# Reading Substitutions in a Minibinder

The target is an AA1-like domain-containing protein.

Target sequence: MLLNSQHKIGIFLSCLATTTALNMPIASANPLDFRLHNHTRYTIVRIQVSDSRNTNWGPNLIQGNPLRPGEDTNINFNGPVNWCLFDIKAVFSDGDYGEKYEVNLCQITDFYFNP

Starting binder: QLSLDDLVDRLSNAYIFYTQNFKLLKQGELTPEEVQEAIRQRRLKRQQASSDDDDSRSKHGSISYKQNDNSEIRKAIRSYLERLQ

Co-folded model of the target and the binder:
Amino acid sequence: MLLNSQHKIGIFLSCLATTTALNMPIASANPLDFRLHNHTRYTIVRIQVSDSRNTNWGPNLIQGNPLRPGEDTNINFNGPVNWCLFDIKAVFSDGDYGEKYEVNLCQITDFYFNP
Amino acid sequence: QLSLDDLVDRLSNAYIFYTQNFKLLKQGELTPEEVQEAIRQRRLKRQQASSDDDDSRSKHGSISYKQNDNSEIRKAIRSYLERLQ
Repeated sequence: MLLNSQHKIGIFLSCLATTTALNMPIASANPLDFRLHNHTRYTIVRIQVSDSRNTNWGPNLIQGNPLRPGEDTNINFNGPVNWCLFDIKAVFSDGDYGEKYEVNLCQITDFYFNP
Repeated sequence: QLSLDDLVDRLSNAYIFYTQNFKLLKQGELTPEEVQEAIRQRRLKRQQASSDDDDSRSKHGSISYKQNDNSEIRKAIRSYLERLQ
């Protein structure tokens, strides 16, 4: 009995499933990712995150998606991680702001602005 | 005046800052000039944040964060500082 065609297809599908299960990157967050929580009564219109070695604030990470009181959102990063200490700035709709320096984004899961 | 927790945070962050810079320097991903600049910028930022309290400002309340952290370096720093008492 020749099993080449079905055997090859079965082996191919099994290898793809196995390879996919073993080699598929888990759709996981970047180690720097965190959930941002706005527990204040003010809307956050800008979130900027900067490598602690740099004085420039980065781009607005919530451009077009202001974070209203009581809301939360994921802040996501791309690329390899070779640095863990970041400075974080939130700008509120009234022009006031909050800053926190040297946050270890490699170790946090959640970042809060509280009342 | 710094609490023990604040001092642990500051020393831990300093340790991470220098070790990561020197790791990147050793790997050829930073130049000595870039490391010197990073050190200078860190000093300037800490001078700007030179209140008695910490490295944070918020005019609309306070800032906190949740960690998955059982950091061995933080534990070692805390233990050392407690032995100095």

Every structure and binding effect here is a computed prediction, presumably a reasonable guess, and none is measured.

## Round 1

Problem: The binder takes isoleucine in place of Leu24, which touches target Asn82, and lysine in place of Arg57, which bonds to target Tyr97 and Glu99. Is predicted binding weaker?

Solution: Yes, it is predicted to be much weaker, so the starting design remains the baseline. No reliable complex emerges to explain why such conservative substitutions cost so much.

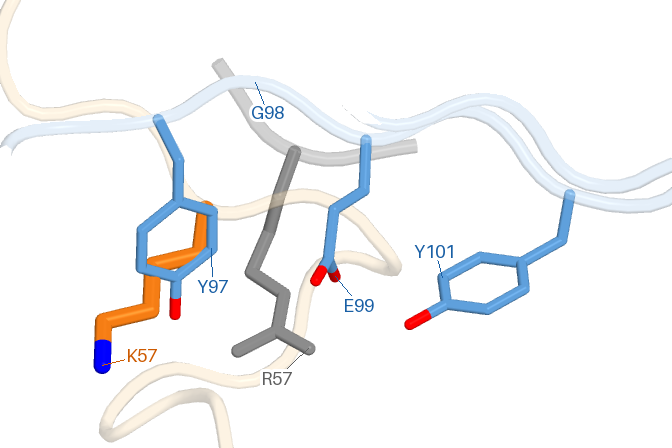
Lysine (orange) in place of Arg57 (gray), overlaid on the earlier pose, with target Tyr97 and Glu99 (blue). These views use one predicted model apiece and draw its polar contacts as dashes; the discussion ignores those that don't recur across predictions.

## Round 2

Problem: Binder Ser62 pairs backbones with target Asn114, and binder Lys66 with target Thr109 and Asp110. With tyrosine in place of Ser62 and asparagine in place of Lys66, is modelled binding tightened or loosened?

Solution: Greatly loosened, by the look of the prediction, which cannot place the binder with certainty. Either side chain may disturb the strand pairing.

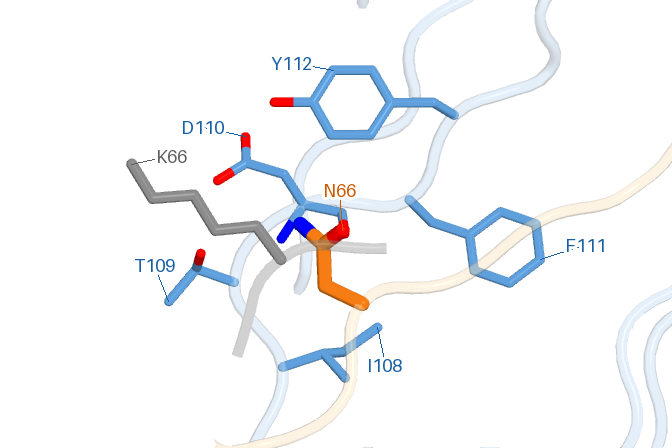
Asparagine in place of Lys66, overlaid on the earlier pose, with target Thr109 and Asp110.

## Round 3

Problem: Binder Leu30 grazes target Arg53, and binder Lys59 rests against target Asp96. How do glycine in place of Leu30 and arginine in place of Lys59 change predicted affinity?

Solution: Predicted affinity falls sharply. There is no trustworthy pose from which to read a cause.

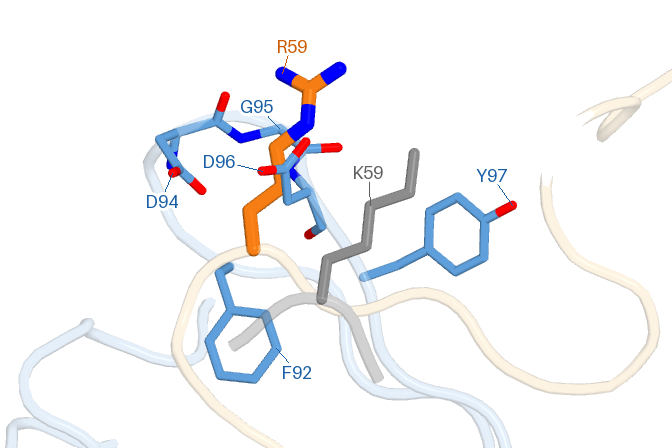
Arginine in place of Lys59, overlaid on the earlier pose, with target Phe92 and Asp96.

## Round 4

Problem: Binder Asn21 touches target Trp83, while binder Ile63 meets target Glu99, Lys100, Phe111 and Phe113. Comment on whether arginine in place of Asn21 and valine in place of Ile63 favour predicted binding.

Solution: They strongly disfavour predicted binding, and the arrangement becomes uncertain. Valine may underfill the aromatic patch, or arginine may be repelled by target Arg53.

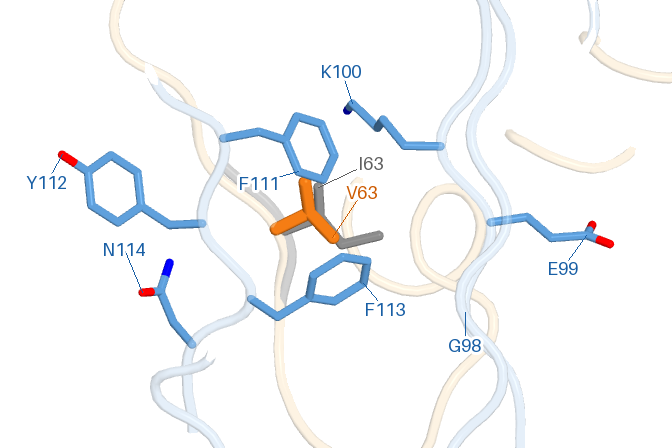
Valine in place of Ile63, with target Phe111 and Phe113.

## Round 5

Problem: Binder Arg46 forms a salt bridge with target Glu102, and binder Ser71 brushes target Gln107. Would lysine in place of Arg46 and arginine in place of Ser71 weaken computed binding?

Solution: Yes, computed binding is far weaker. Lysine preserves the charge, and without a dependable complex the cause stays open.

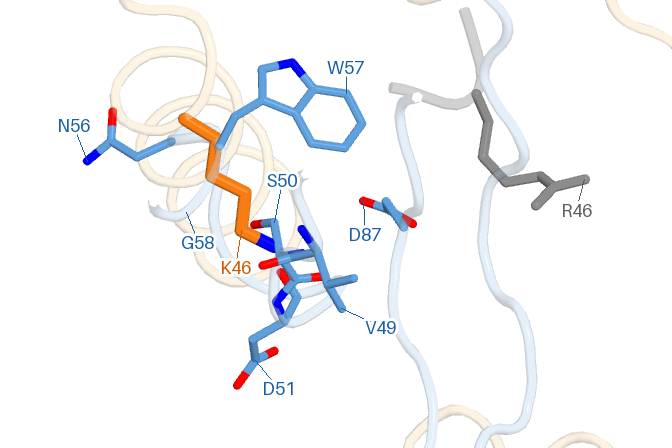
Lysine in place of Arg46, overlaid on the earlier pose, with target Asp51 and Asp87.

## Round 6

Problem: The binder takes histidine in place of Asn21, beside target Trp83, and lysine in place of Arg57, the salt-bridge partner of target Glu99. Does predicted binding tighten or loosen?

Solution: It is predicted to loosen greatly, with no settled pose. Lys57 also appears in round 1, making it a suspect, though it is never tested alone.

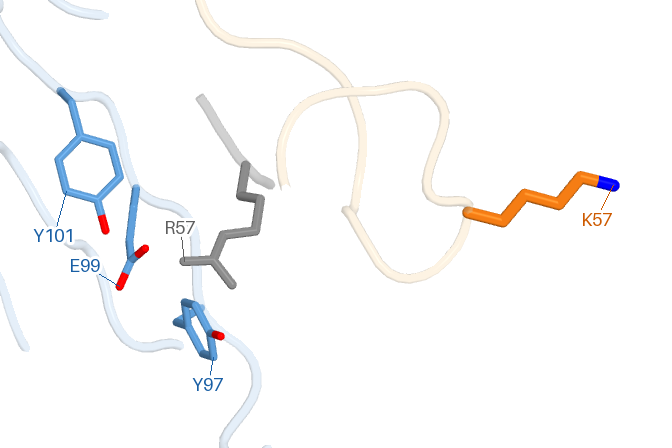
Lysine in place of Arg57, overlaid on the earlier pose, with target Tyr97, Glu99 and Tyr101.

## Round 7

Problem: Binder Lys59 touches target Asp96, and binder Gln67 skims target Gln107 and Ile108. How do proline in place of Lys59 and leucine in place of Gln67 change expected affinity?

Solution: They raise expected affinity, and both enter the baseline. Pro59 lies against target Phe92, Asp96 and Tyr97, and Leu67 against target Gln107. Proline plausibly stiffens the loop while offering a nonpolar ring to the aromatics, although leucine may share the credit.

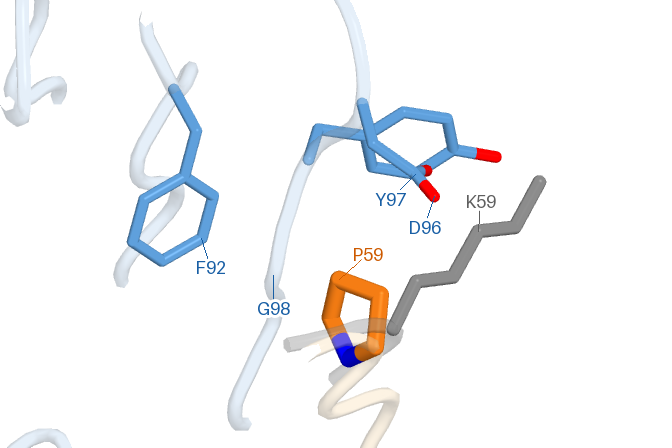
Proline in place of Lys59, with target Phe92, Asp96 and Tyr97.

## Round 8

Problem: Binder Ser58 has no steady target partner, and binder Ser62 pairs with the backbone of target Asn114. Suppose we introduce phenylalanine in place of Ser58 and threonine in place of Ser62. What happens to predicted binding?

Solution: Predicted binding increases greatly, and both join the baseline. Phe58 nestles among target Ala90, Phe92, Gly98, Glu99 and Phe113, while Thr62 keeps the backbone pairing. Covering this largely hydrophobic patch is a likely reason, and threonine's preference for strands may also help.

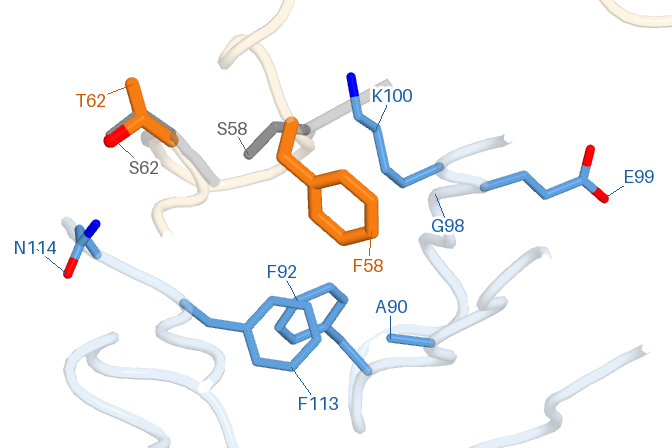
Phenylalanine in place of Ser58 and threonine in place of Ser62, with target Phe92, Phe113 and Asn114.

## Round 9

Problem: Binder Lys23 makes no lasting target contact, whereas binder Arg42 forms a salt bridge with target Glu102. Do aspartate in place of Lys23 and histidine in place of Arg42 favour or disfavour modelled binding?

Solution: They heavily disfavour modelled binding, leaving no credible pose. Histidine, shorter and mostly neutral, probably cannot replace the salt bridge.

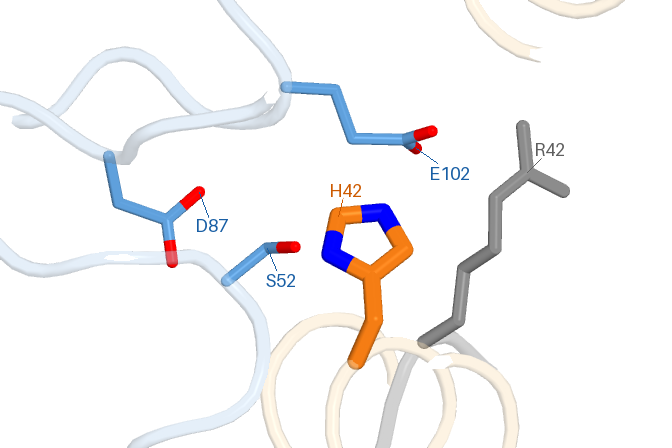
Histidine in place of Arg42, with target Ser52, Asp87 and Glu102.

## Round 10

Problem: Binder Asn21 touches target Trp83, and binder Asn68 contacts target Cys106, Gln107 and Thr109. Would leucine in place of Asn21 and lysine in place of Asn68 make a weaker predicted binder?

Solution: It is predicted to be stronger, in fact, and the baseline keeps both. Leu21 touches target Arg53 as well as Trp83. Lys68 retains the old partners, reaches target Ile108 and hydrogen-bonds to the backbone of target Pro31. Leucine's nonpolar surface and lysine's reach may both contribute.

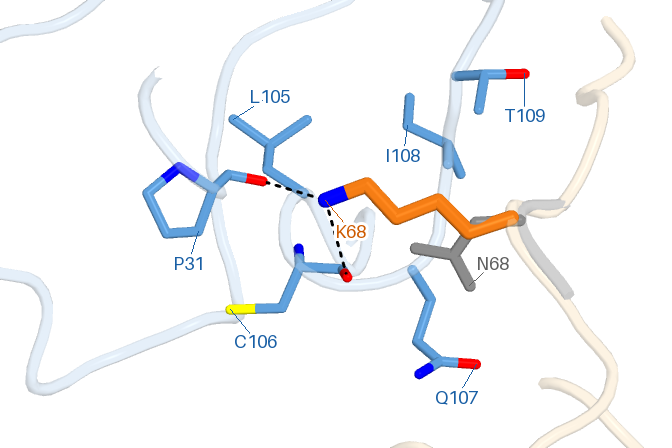
Lysine in place of Asn68, with target Pro31, Cys106 and Gln107.

## Round 11

Problem: Binder Arg42 pairs with target Glu102; binder His60 touches target Tyr42 and Phe92 and hydrogen-bonds to target Asp94. With histidine in place of Arg42 and tryptophan in place of His60, is computed binding tightened or loosened?

Solution: Much loosened, according to the prediction. His42 touches target Ser52 and trades the salt bridge for a hydrogen bond. Trp60 keeps the aromatic neighbours but loses the bond to target Asp94. Either polar loss could matter.

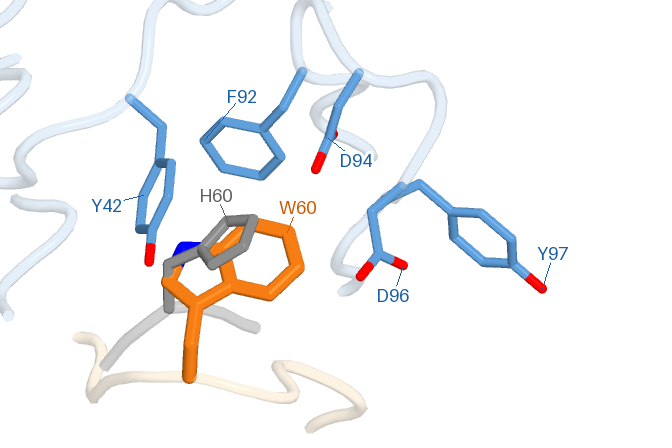
Tryptophan in place of His60, with target Tyr42, Phe92 and Asp94.

## Round 12

Problem: Binder Gln20 touches target Trp83 and hydrogen-bonds to the backbone of target Cys84; binder Tyr65 lies on target Ile108 and Phe111. How do leucine in place of Gln20 and tryptophan in place of Tyr65 change predicted affinity?

Solution: Predicted affinity drops steeply. Trp65 adds contact with target Lys100, but Leu20 disengages. Leucine's inability to make glutamine's hydrogen bond may be responsible, as may tryptophan's bulk.

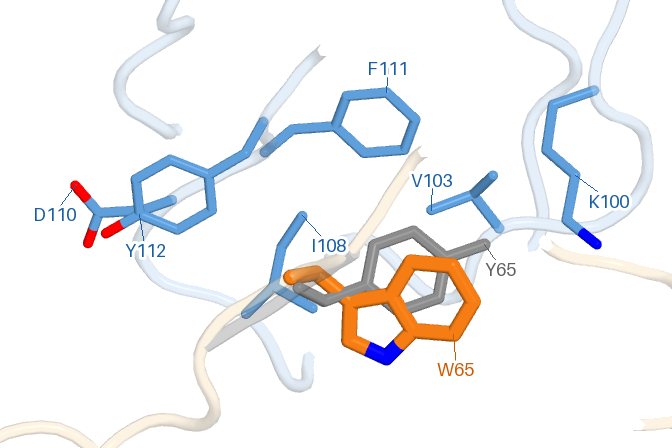
Tryptophan in place of Tyr65, with target Lys100, Ile108 and Phe111.

## Round 13

Problem: Suppose the binder receives isoleucine in place of Leu30, which grazes target Arg53, and leucine in place of Arg42, the partner of target Glu102. What happens to modelled binding?

Solution: Modelled binding decreases greatly. Neither new residue holds a target contact, and the binder shifts, its Ile16 and Phe17 leaving target Leu85. Every variant lacking Arg42 has fared poorly, suggesting that its salt bridge matters, though each carries another substitution.

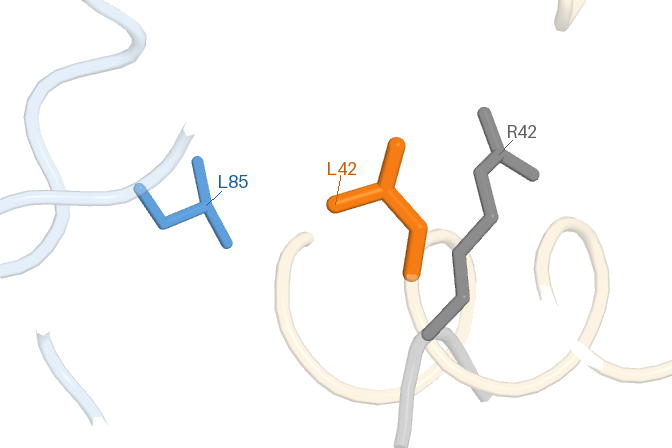
Leucine in place of Arg42, with the old binder overlaid on the new pose and target Leu85 drawn.

## Round 14

Problem: Binder Asn13 hydrogen-bonds to the backbone of target Glu102, and binder Arg74 brushes target Gln107. Comment on whether aspartate in place of Asn13 and glutamate in place of Arg74 favour predicted binding.

Solution: They strongly disfavour predicted binding. Asp13 loses the hydrogen bond and puts negative charge beside target Glu102, so repulsion is a likely cause. Glu74 finds no stable target partner.

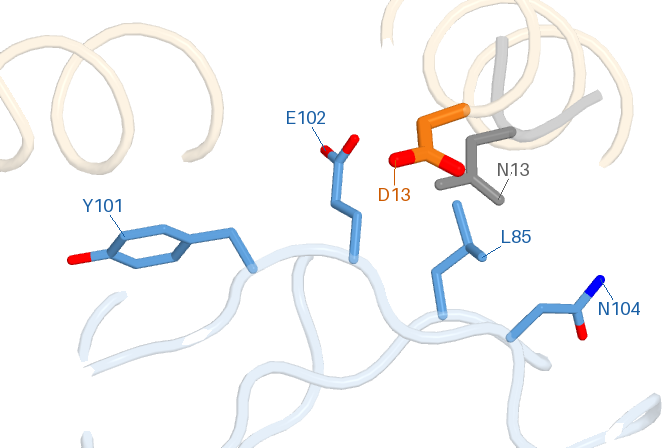
Aspartate in place of Asn13, with target Leu85 and Glu102.

## Round 15

Problem: The binder takes glutamate in place of Leu30, near target Arg53, and tryptophan in place of Tyr65, against target Ile108 and Phe111. Is expected binding weaker?

Solution: Yes, expected binding is far weaker. Glu30 makes no steady target contact, Trp65 again reaches target Lys100, and the binder moves, shedding contacts along its first helix. Together with round 12, this suggests that the larger ring fits poorly.

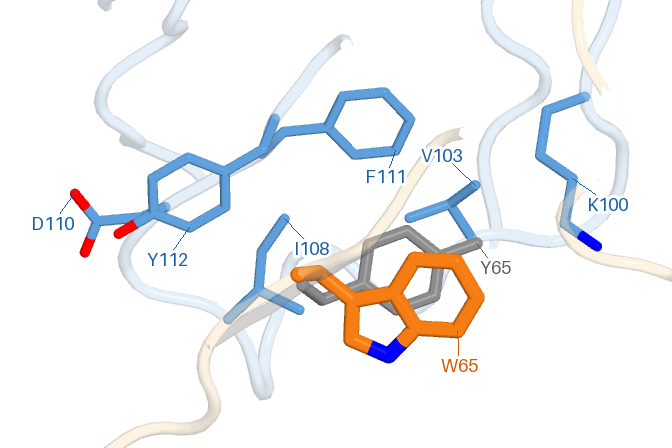
Tryptophan in place of Tyr65, with target Lys100, Ile108 and Phe111.

## Round 16

Problem: Binder Leu24 touches target Asn82, and binder Tyr65 covers target Ile108 and Phe111. With isoleucine in place of each, does predicted binding tighten or loosen?

Solution: It loosens greatly in the prediction. Ile65 keeps both neighbours, but Ile24 loses its contact, and the pose shifts at the first helix's expense. Isoleucine may suit that helix poorly, consistent with round 1, or be an inadequate substitute for tyrosine's ring.

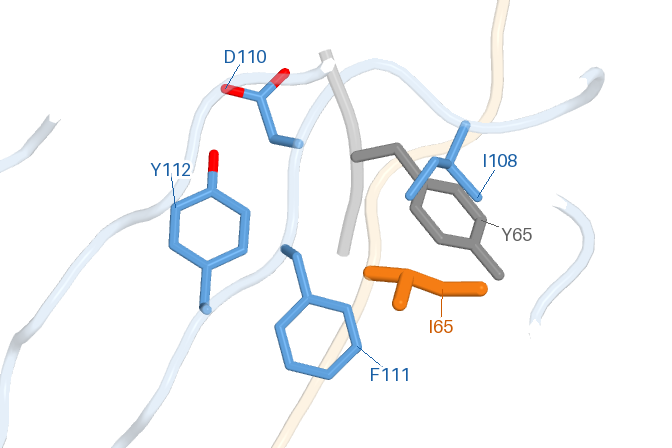
Isoleucine in place of Tyr65, with the old binder overlaid on the new pose, beside target Ile108 and Phe111.

## What the target wants

The best predicted binder comes from round 10, carrying Leu21, Phe58, Pro59, Thr62, Leu67 and Lys68. It ranks far above the start, with a confidently modelled interface.

Final binder: QLSLDDLVDRLSNAYIFYTQLFKLLKQGELTPEEVQEAIRQRRLKRQQASSDDDDSRFPHGTISYKLKDNSEIRKAIRSYLERLQ

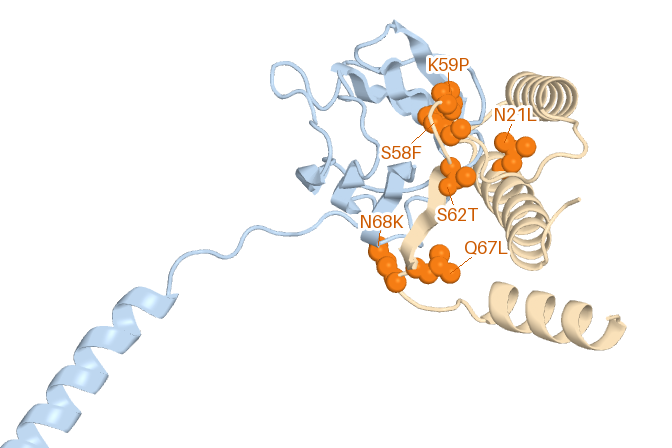
The final complex, with the target pale blue, the binder pale orange and the substituted side chains as orange spheres.

The predictions favour a binder strand, positions 62 to 66, that pairs backbones with the target between Thr109 and Asn114 and sets binder Ile63 and Tyr65 against target Phe111. Before the strand, they favour an aromatic ring at 58 reaching target Phe92 and Phe113, proline at 59, and histidine at 60 bonding to target Asp94. At its other end, they favour nonpolar Leu67 and long, hydrogen-bonding Lys68.

On the binder's helices, they favour hydrophobic residues at 16, 17 and 21 over target Trp83 and Leu85, neutral amides at 13 and 20 bonding to the target backbone, and positive charges at 42 and 45 facing target Glu102 and Asp87.

The predictions argue against losing binder Arg42, placing an acid at 13, removing the hydrogen bonds at 20 or 60, or exchanging Tyr65 for tryptophan or isoleucine. Since all substitutions come in pairs, each preference for a single position remains an inference.